# Editing an antibody against a Pseudoalteromonas UPF0033 protein

The target is a UPF0033 domain-containing protein from Pseudoalteromonas.

Target sequence: MSLFKTKNEEPKVIDLRGYQCPQLFVQFKWQLKSMCVGRIRFIYSDAQDISDVKRYLCGHSYHHACLNEGTFNYIEVHVTDV

Starting antibody Fv, with heavy and light chains each numbered sequentially: VH: QVQLQESGPGLVKPSETLSLTCTVSGFSLKSAQIHWVRQAPGKGLEWLGVINYKEFPYYNTPFTSRLTISVDTSKNQFSLKLSSVTAADTAVYYCARSYGGALDHWGQGTLVTVSS VL: EIVLTQSPDFQSVTPKEKVTITCRASQSVFRELHWYQQKPDQSPKLLIKHATTLESGIPSRFSGSGSGTDFTLTINSLEAEDAATYYCQQDIRIPLTFGQGTKLEIK

Folding the sequences together gives this model.
Amino acid sequence: MSLFKTKNEEPKVIDLRGYQCPQLFVQFKWQLKSMCVGRIRFIYSDAQDISDVKRYLCGHSYHHACLNEGTFNYIEVHVTDV
Amino acid sequence: QVQLQESGPGLVKPSETLSLTCTVSGFSLKSAQIHWVRQAPGKGLEWLGVINYKEFPYYNTPFTSRLTISVDTSKNQFSLKLSSVTAADTAVYYCARSYGGALDHWGQGTLVTVSS
Amino acid sequence: EIVLTQSPDFQSVTPKEKVTITCRASQSVFRELHWYQQKPDQSPKLLIKHATTLESGIPSRFSGSGSGTDFTLTINSLEAEDAATYYCQQDIRIPLTFGQGTKLEIK
Repeated sequence: MSLFKTKNEEPKVIDLRGYQCPQLFVQFKWQLKSMCVGRIRFIYSDAQDISDVKRYLCGHSYHHACLNEGTFNYIEVHVTDV
Repeated sequence: QVQLQESGPGLVKPSETLSLTCTVSGFSLKSAQIHWVRQAPGKGLEWLGVINYKEFPYYNTPFTSRLTISVDTSKNQFSLKLSSVTAADTAVYYCARSYGGALDHWGQGTLVTVSS
Repeated sequence: EIVLTQSPDFQSVTPKEKVTITCRASQSVFRELHWYQQKPDQSPKLLIKHATTLESGIPSRFSGSGSGTDFTLTINSLEAEDAATYYCQQDIRIPLTFGQGTKLEIK
């Protein structure tokens, strides 16, 4: 059945660079909680402290990975329907 | 059929509160974000704020002290209140939907005139 | 805040011509840029999402290109009904921002 062989949708990209706490976490949480199902890539820089972001994702059992693509650091989160 | 419809008084006196309702139908509120955008006569589009399906709003910086966006999920209604209005707040006000992306459906808009 | 600057502000065009409108972002928005059409006395209508993806029901004469900071909306073989104002918009972060608009008129 070919109905389930669709092209994967590109993830939503959110740029968190330039924010400091608490605004960094506010932007992150708002975007994360606004998505029901899908993938989000949160871009951050090496200068940012994202430990609260990682702690939140782990503490709430979000499926995620910290990745590099070229010159960018990002966290990709897979949001499932809850 | 996805629909969004703005309603409210067309005339508001200076210093009073502008109050609008966006009534929605034809889609699930789950995953939806409802944005408010306005357009002064002859001008461009200005983003005011958004509320997500978990009833968490975010306001554009110039409006944080005057703007309230809320939702009544039992009535499929989103509300905008803008306090202490002046002539600069005269505009067509739109509500628009997104699912974490582009604004894919817009209401027809409602003109609000601020005049003594 | 991310500023989107469109060019031109206004253009008078002949039917059947190819029209290009540009949008430049003050910083990279990757592919998170969308295009809207607004006809007189109407609400905006989504044309193109994520820089290049045509929204369902939009004629194929419309296309989008670009990524990062430089984006283009193209109308291949303009029709009279395309007289409108066109806006770009980014959503890589909140607050959302729109370009100032490009008004197209038919000669």

All structures and binding outcomes here are computed predictions, untested by experiment.

## The light chain beside target K12 to D15

Light E32, in CDR-L1, lies against target K12 and V13 and forms a salt bridge with the lysine. Would the antibody bind better or worse after light E32Q? Worse, by prediction. No reliable pose emerges, but glutamine keeps the shape and drops the charge, so the missing charge is a likely cause.

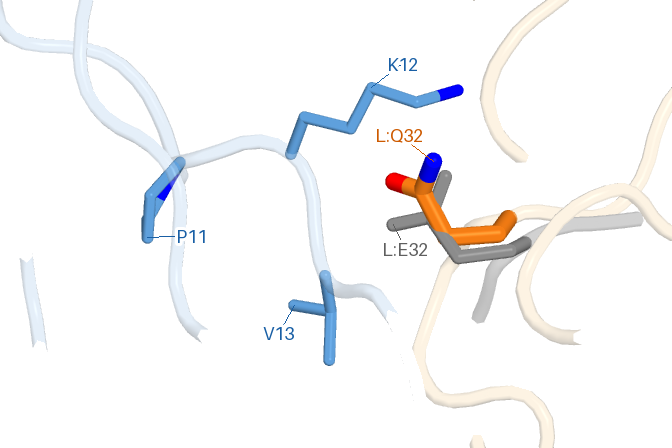
Light E32Q, with the old side chain gray, the new one orange and target P11, K12 and V13 blue. Dashes in these pictures mark polar contacts in a single prediction; only those that persist from model to model count as bonds in the text.

Light I92, in CDR-L3, runs along target V13, I14 and D15, sharing a backbone hydrogen bond with the aspartate. Does binding survive light I92L intact? No, it is predicted to weaken, and the pose becomes uncertain. Isoleucine branches close to the backbone, which may help hold this stretch in shape.

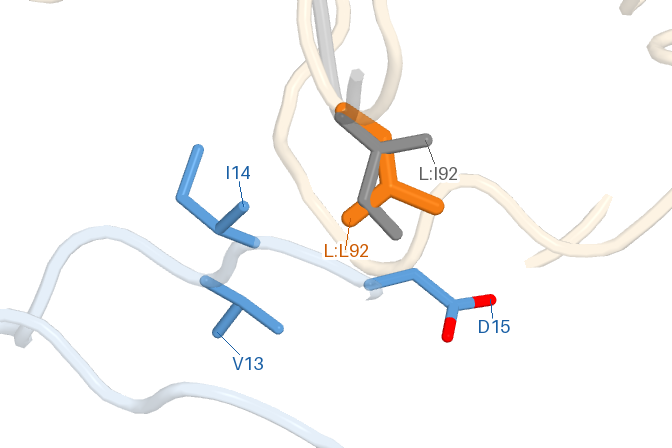
Light I92L beside target V13, I14 and D15.

## CDR-H1 and CDR-L1

Heavy S31, in CDR-H1, touches target C36. Is heavy S31I deleterious? No, it is modelled as neutral, and it is not kept. The pose shifts, isoleucine finds no steady partner, and heavy N52 and F56 lose hydrogen bonds. The added hydrophobic surface apparently buys nothing.

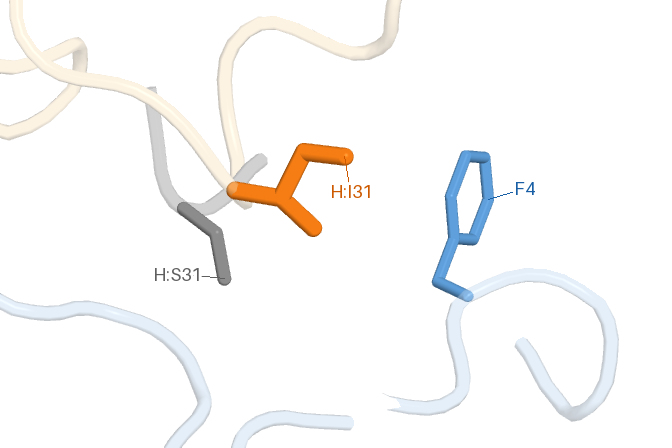
Heavy S31I with target F4, the old binder laid onto the new pose.

Return to light E32 and its salt bridge with target K12. Where does light E32T stand relative to the starting design? Behind it in predicted binding, with no dependable pose. Threonine is shorter than glutamine but likewise neutral, which again suggests that charge matters.

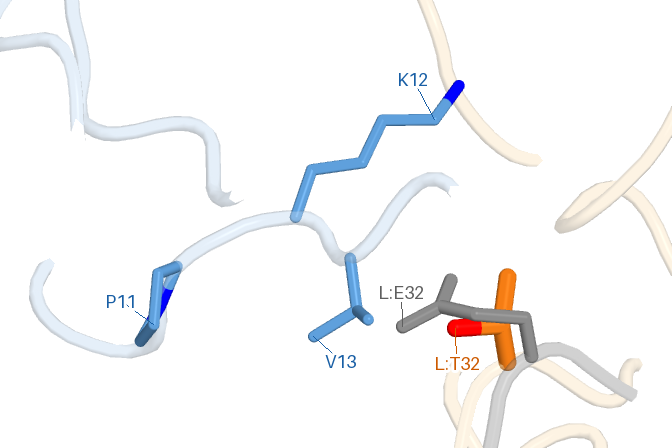
Light E32T beside target P11, K12 and V13.

Heavy K30, in CDR-H1, touches target C36 and pairs with target D81. Would binding be better or worse after heavy K30W? Neither: it is expected to be similar, so lysine stays. Tryptophan still meets the cysteine, while the salt bridge goes and heavy Q33 loses its hold on target S34. This charge pair seems dispensable.

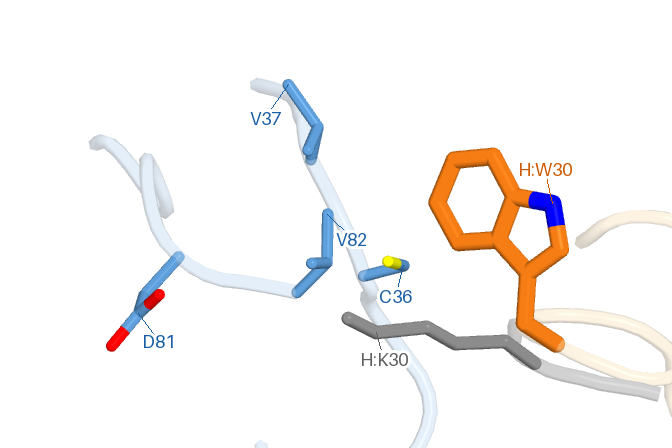
Heavy K30W near target C36, V37, D81 and V82.

## CDR-L3 and CDR-L1

Light L96, in CDR-L3, has no consistent contact with the target. Does binding survive light L96Y intact? Yes, and it is predicted to improve greatly, making this variant the current lead. Tyrosine only grazes target Q31, and light R93 and I94 each lose a hydrogen bond, so the contacts do not explain the gain. Perhaps the ring fills space or supports nearby loops.

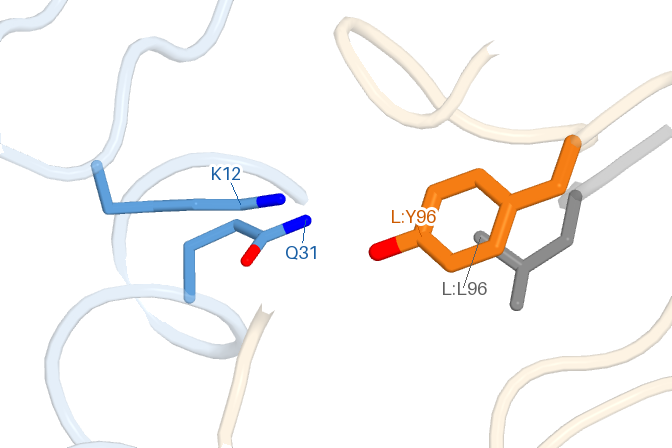
Light L96Y with target K12 and Q31.

In the current lead's model, light E32 touches only target V13. Is light E32Q deleterious here? Yes, strongly so in the prediction. Glutamine keeps that contact, and light R93 regains its hydrogen bond to the backbone of target D15. These contacts cannot account for the loss, though longer-range attraction between glutamate and target K12 might.

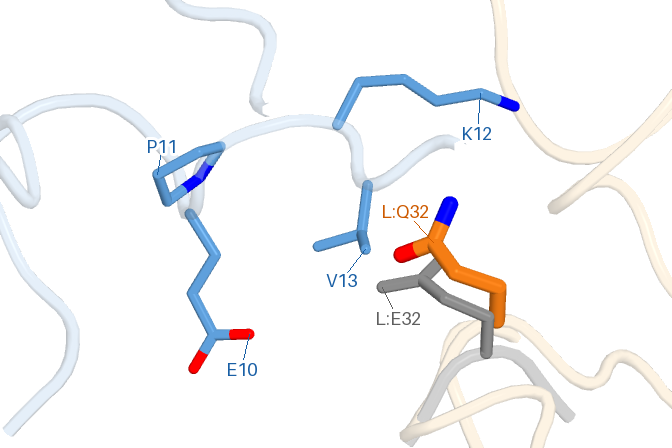
Light E32Q near target E10, P11, K12 and V13.

Light F30, in CDR-L1, rests on target I43 and F72. Where does light F30Y stand against the current lead? Far behind in computed binding. Tyrosine contacts target V13 and I43 but leaves target F72. Its polar hydroxyl may be hard to accommodate on this hydrophobic patch.

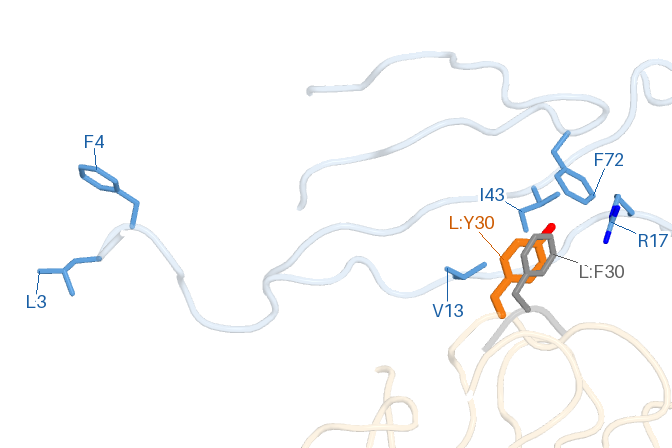
Light F30Y among target residues including V13, I43 and F72.

## Around target K12

Heavy G101, in CDR-H3, just brushes target K12. Would the antibody bind better or worse after heavy G101S? Better, the model predicts, and the edit joins light L96Y in the current lead. Serine also only brushes the lysine. Elsewhere, heavy F56 settles against target W30, while heavy N52, heavy Y58 and light D91 lose hydrogen bonds. The benefit may be indirect, since serine allows less backbone freedom than glycine.

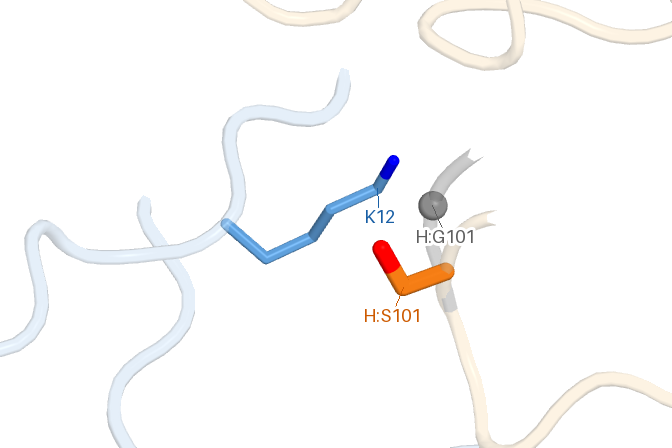
Heavy G101S beside target K12.

Light E32 now lies against target K12 and V13, with a salt bridge to the first and a hydrogen bond to the backbone of the second. Does binding survive light E32Q at this step? No, predicted binding falls sharply. Glutamine retains only the packing against valine, and several heavy-chain contacts disappear. In every background tried, the amide seems a poor substitute for the charge.

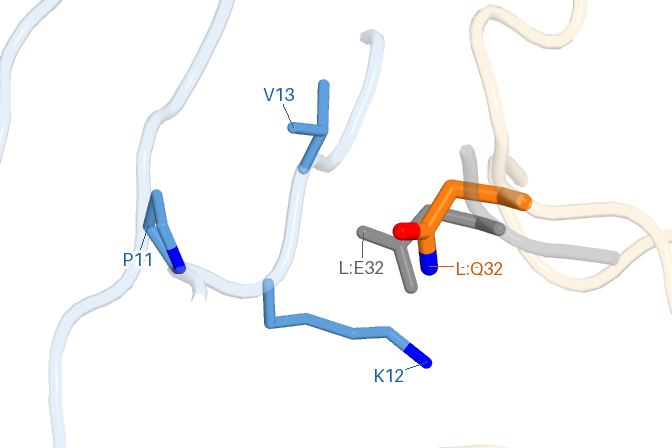
Light E32Q with target P11, K12 and V13.

Heavy S101 makes only glancing contact with target K12. Is heavy S101Q deleterious? Yes, it is predicted to be. Glutamine engages the lysine no more than serine does, and heavy K30 loses a hydrogen bond to the backbone of target V82. The position may suit a small side chain, with extra length adding flexibility but no grip.

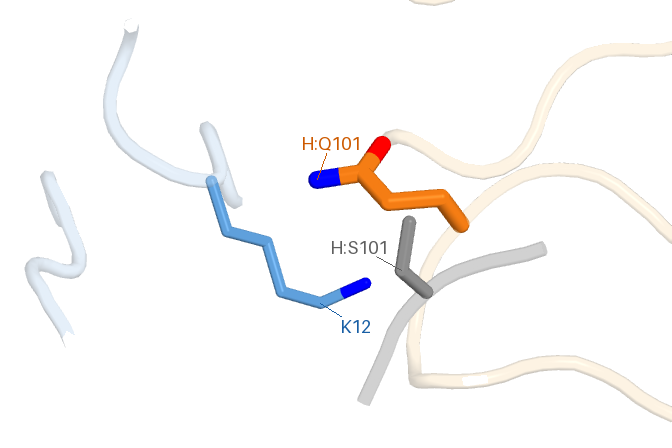
Heavy S101Q beside target K12.

## The helix at target W30 and S34

Heavy Q33, in CDR-H1, sits against target W30 and S34 and hydrogen bonds to the serine's backbone. Where does heavy Q33Y stand relative to the current lead? Far behind in predicted binding, without a trustworthy pose. A rigid ring probably cannot reproduce the amide's hydrogen bond and may crowd the helix.

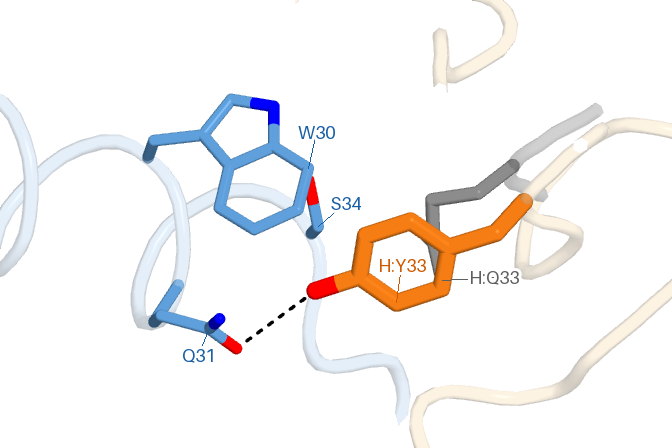
Heavy Q33Y near target W30, Q31 and S34.

## The light-chain face

Light R93, in CDR-L3, forms a salt bridge with target D15 and a hydrogen bond to the backbone of target R17. Would binding be better or worse after light R93W? Much worse, according to the model, which offers no convincing pose. Tryptophan lacks the positive charge and flexible reach that these interactions probably need.

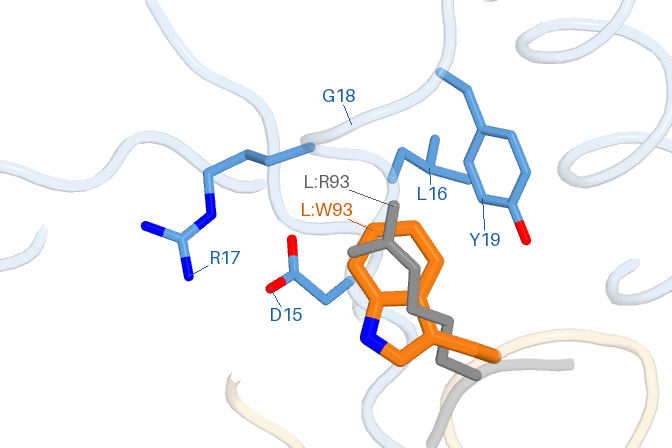
Light R93W beside target residues D15 to Y19.

Light F30 now covers target V13, I43 and F72. Does binding survive light F30L intact? No, it is expected to weaken greatly. Leucine merely skims target V13, R17 and I43, the pose shifts, and heavy-chain contacts rearrange. Taken with the tyrosine result, this suggests that the patch wants a broad ring with no polar tip.

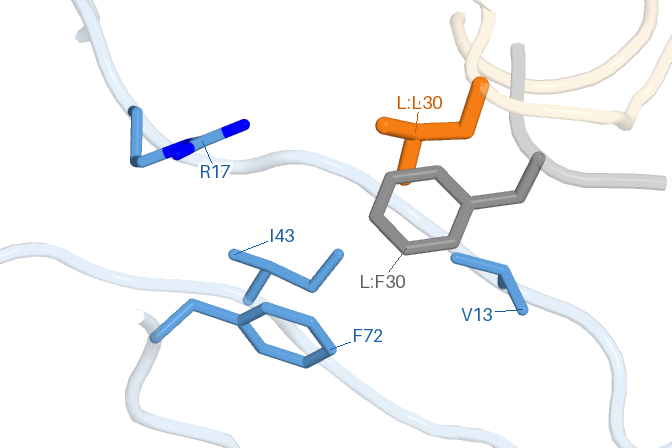
Light F30L among target V13, R17, I43 and F72.

Light I94, in CDR-L3, leans on target W30. Is light I94V deleterious? Yes, severely in the prediction. Valine loses the tryptophan and only grazes target Y19 and Q27, while heavy N52 also parts from target W30. Isoleucine's extra carbon likely supplies the reach needed here.

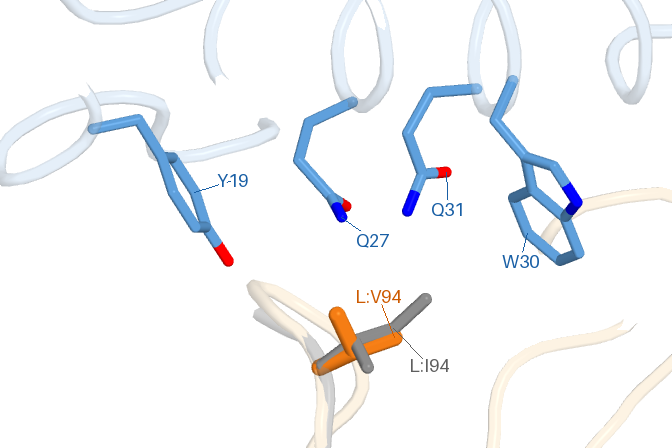
Light I94V with target Y19, Q27, W30 and Q31.

Light D91, in CDR-L3, makes its own salt bridge to target K12. Where does light D91V stand against the current lead? Far behind in modelled binding. Valine faintly touches target V13 and I14, and the heavy chain loses several contacts, although heavy Y58 regains a hydrogen bond to target Q27. Removing a partner of the lysine is the likely cost.

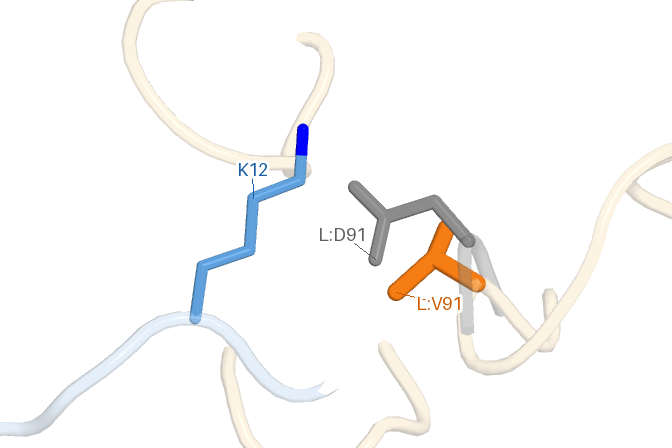
Light D91V beside target K12.

Suppose that same aspartate, paired with target K12, becomes a small polar residue. Would binding be better or worse after light D91S? Much worse, by prediction. Serine has no stable target contact, and the heavy chain trades some interactions for others. Since neither valine nor serine substitutes, the negative charge appears to be what counts.

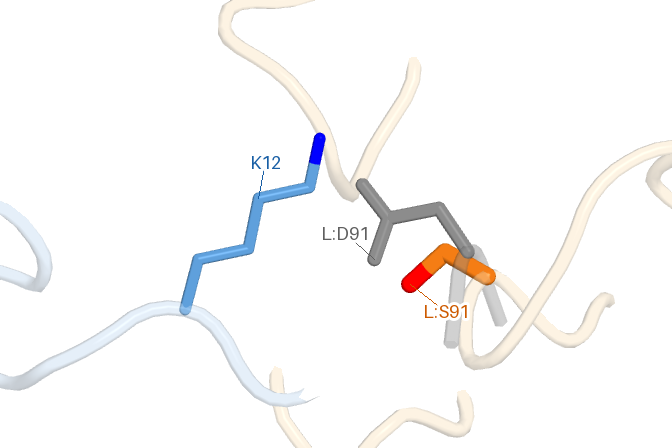
Light D91S beside target K12.

## What the target wants from a binder

The best design overall carries light L96Y + heavy G101S. It is predicted to bind far better than the start, with moderate confidence in the modelled interface.

Final sequence: VH: QVQLQESGPGLVKPSETLSLTCTVSGFSLKSAQIHWVRQAPGKGLEWLGVINYKEFPYYNTPFTSRLTISVDTSKNQFSLKLSSVTAADTAVYYCARSYGSALDHWGQGTLVTVSS VL: EIVLTQSPDFQSVTPKEKVTITCRASQSVFRELHWYQQKPDQSPKLLIKHATTLESGIPSRFSGSGSGTDFTLTINSLEAEDAATYYCQQDIRIPYTFGQGTKLEIK

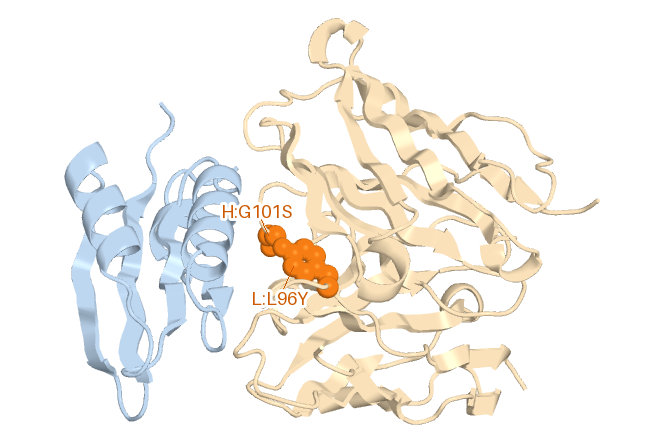
The final complex, with the target pale blue, the binder pale orange and the side chains that differ from the start as orange spheres.

The predictions favor complementary charges on the light chain: acidic light E32 and D91 around target K12, and light R93 opposite target D15. They also favor closely fitted hydrophobic side chains, with light F30 over target V13, I43 and F72, light I92 along target V13 to D15, and light I94 on target W30. Heavy Q33 suits the helix with its slender amide, while heavy V50, N52, F56 and Y58 gather around target W30.

The predicted gains come from positions with little direct contact, where tyrosine is preferred at light 96 and serine at heavy 101. Heavy 30 and 31 accept the bulkier residues tried, without benefit. The models argue against neutralizing those light-chain charges, putting tyrosine at heavy 33, lengthening heavy S101, or swapping the fitted hydrophobic residues even for close relatives.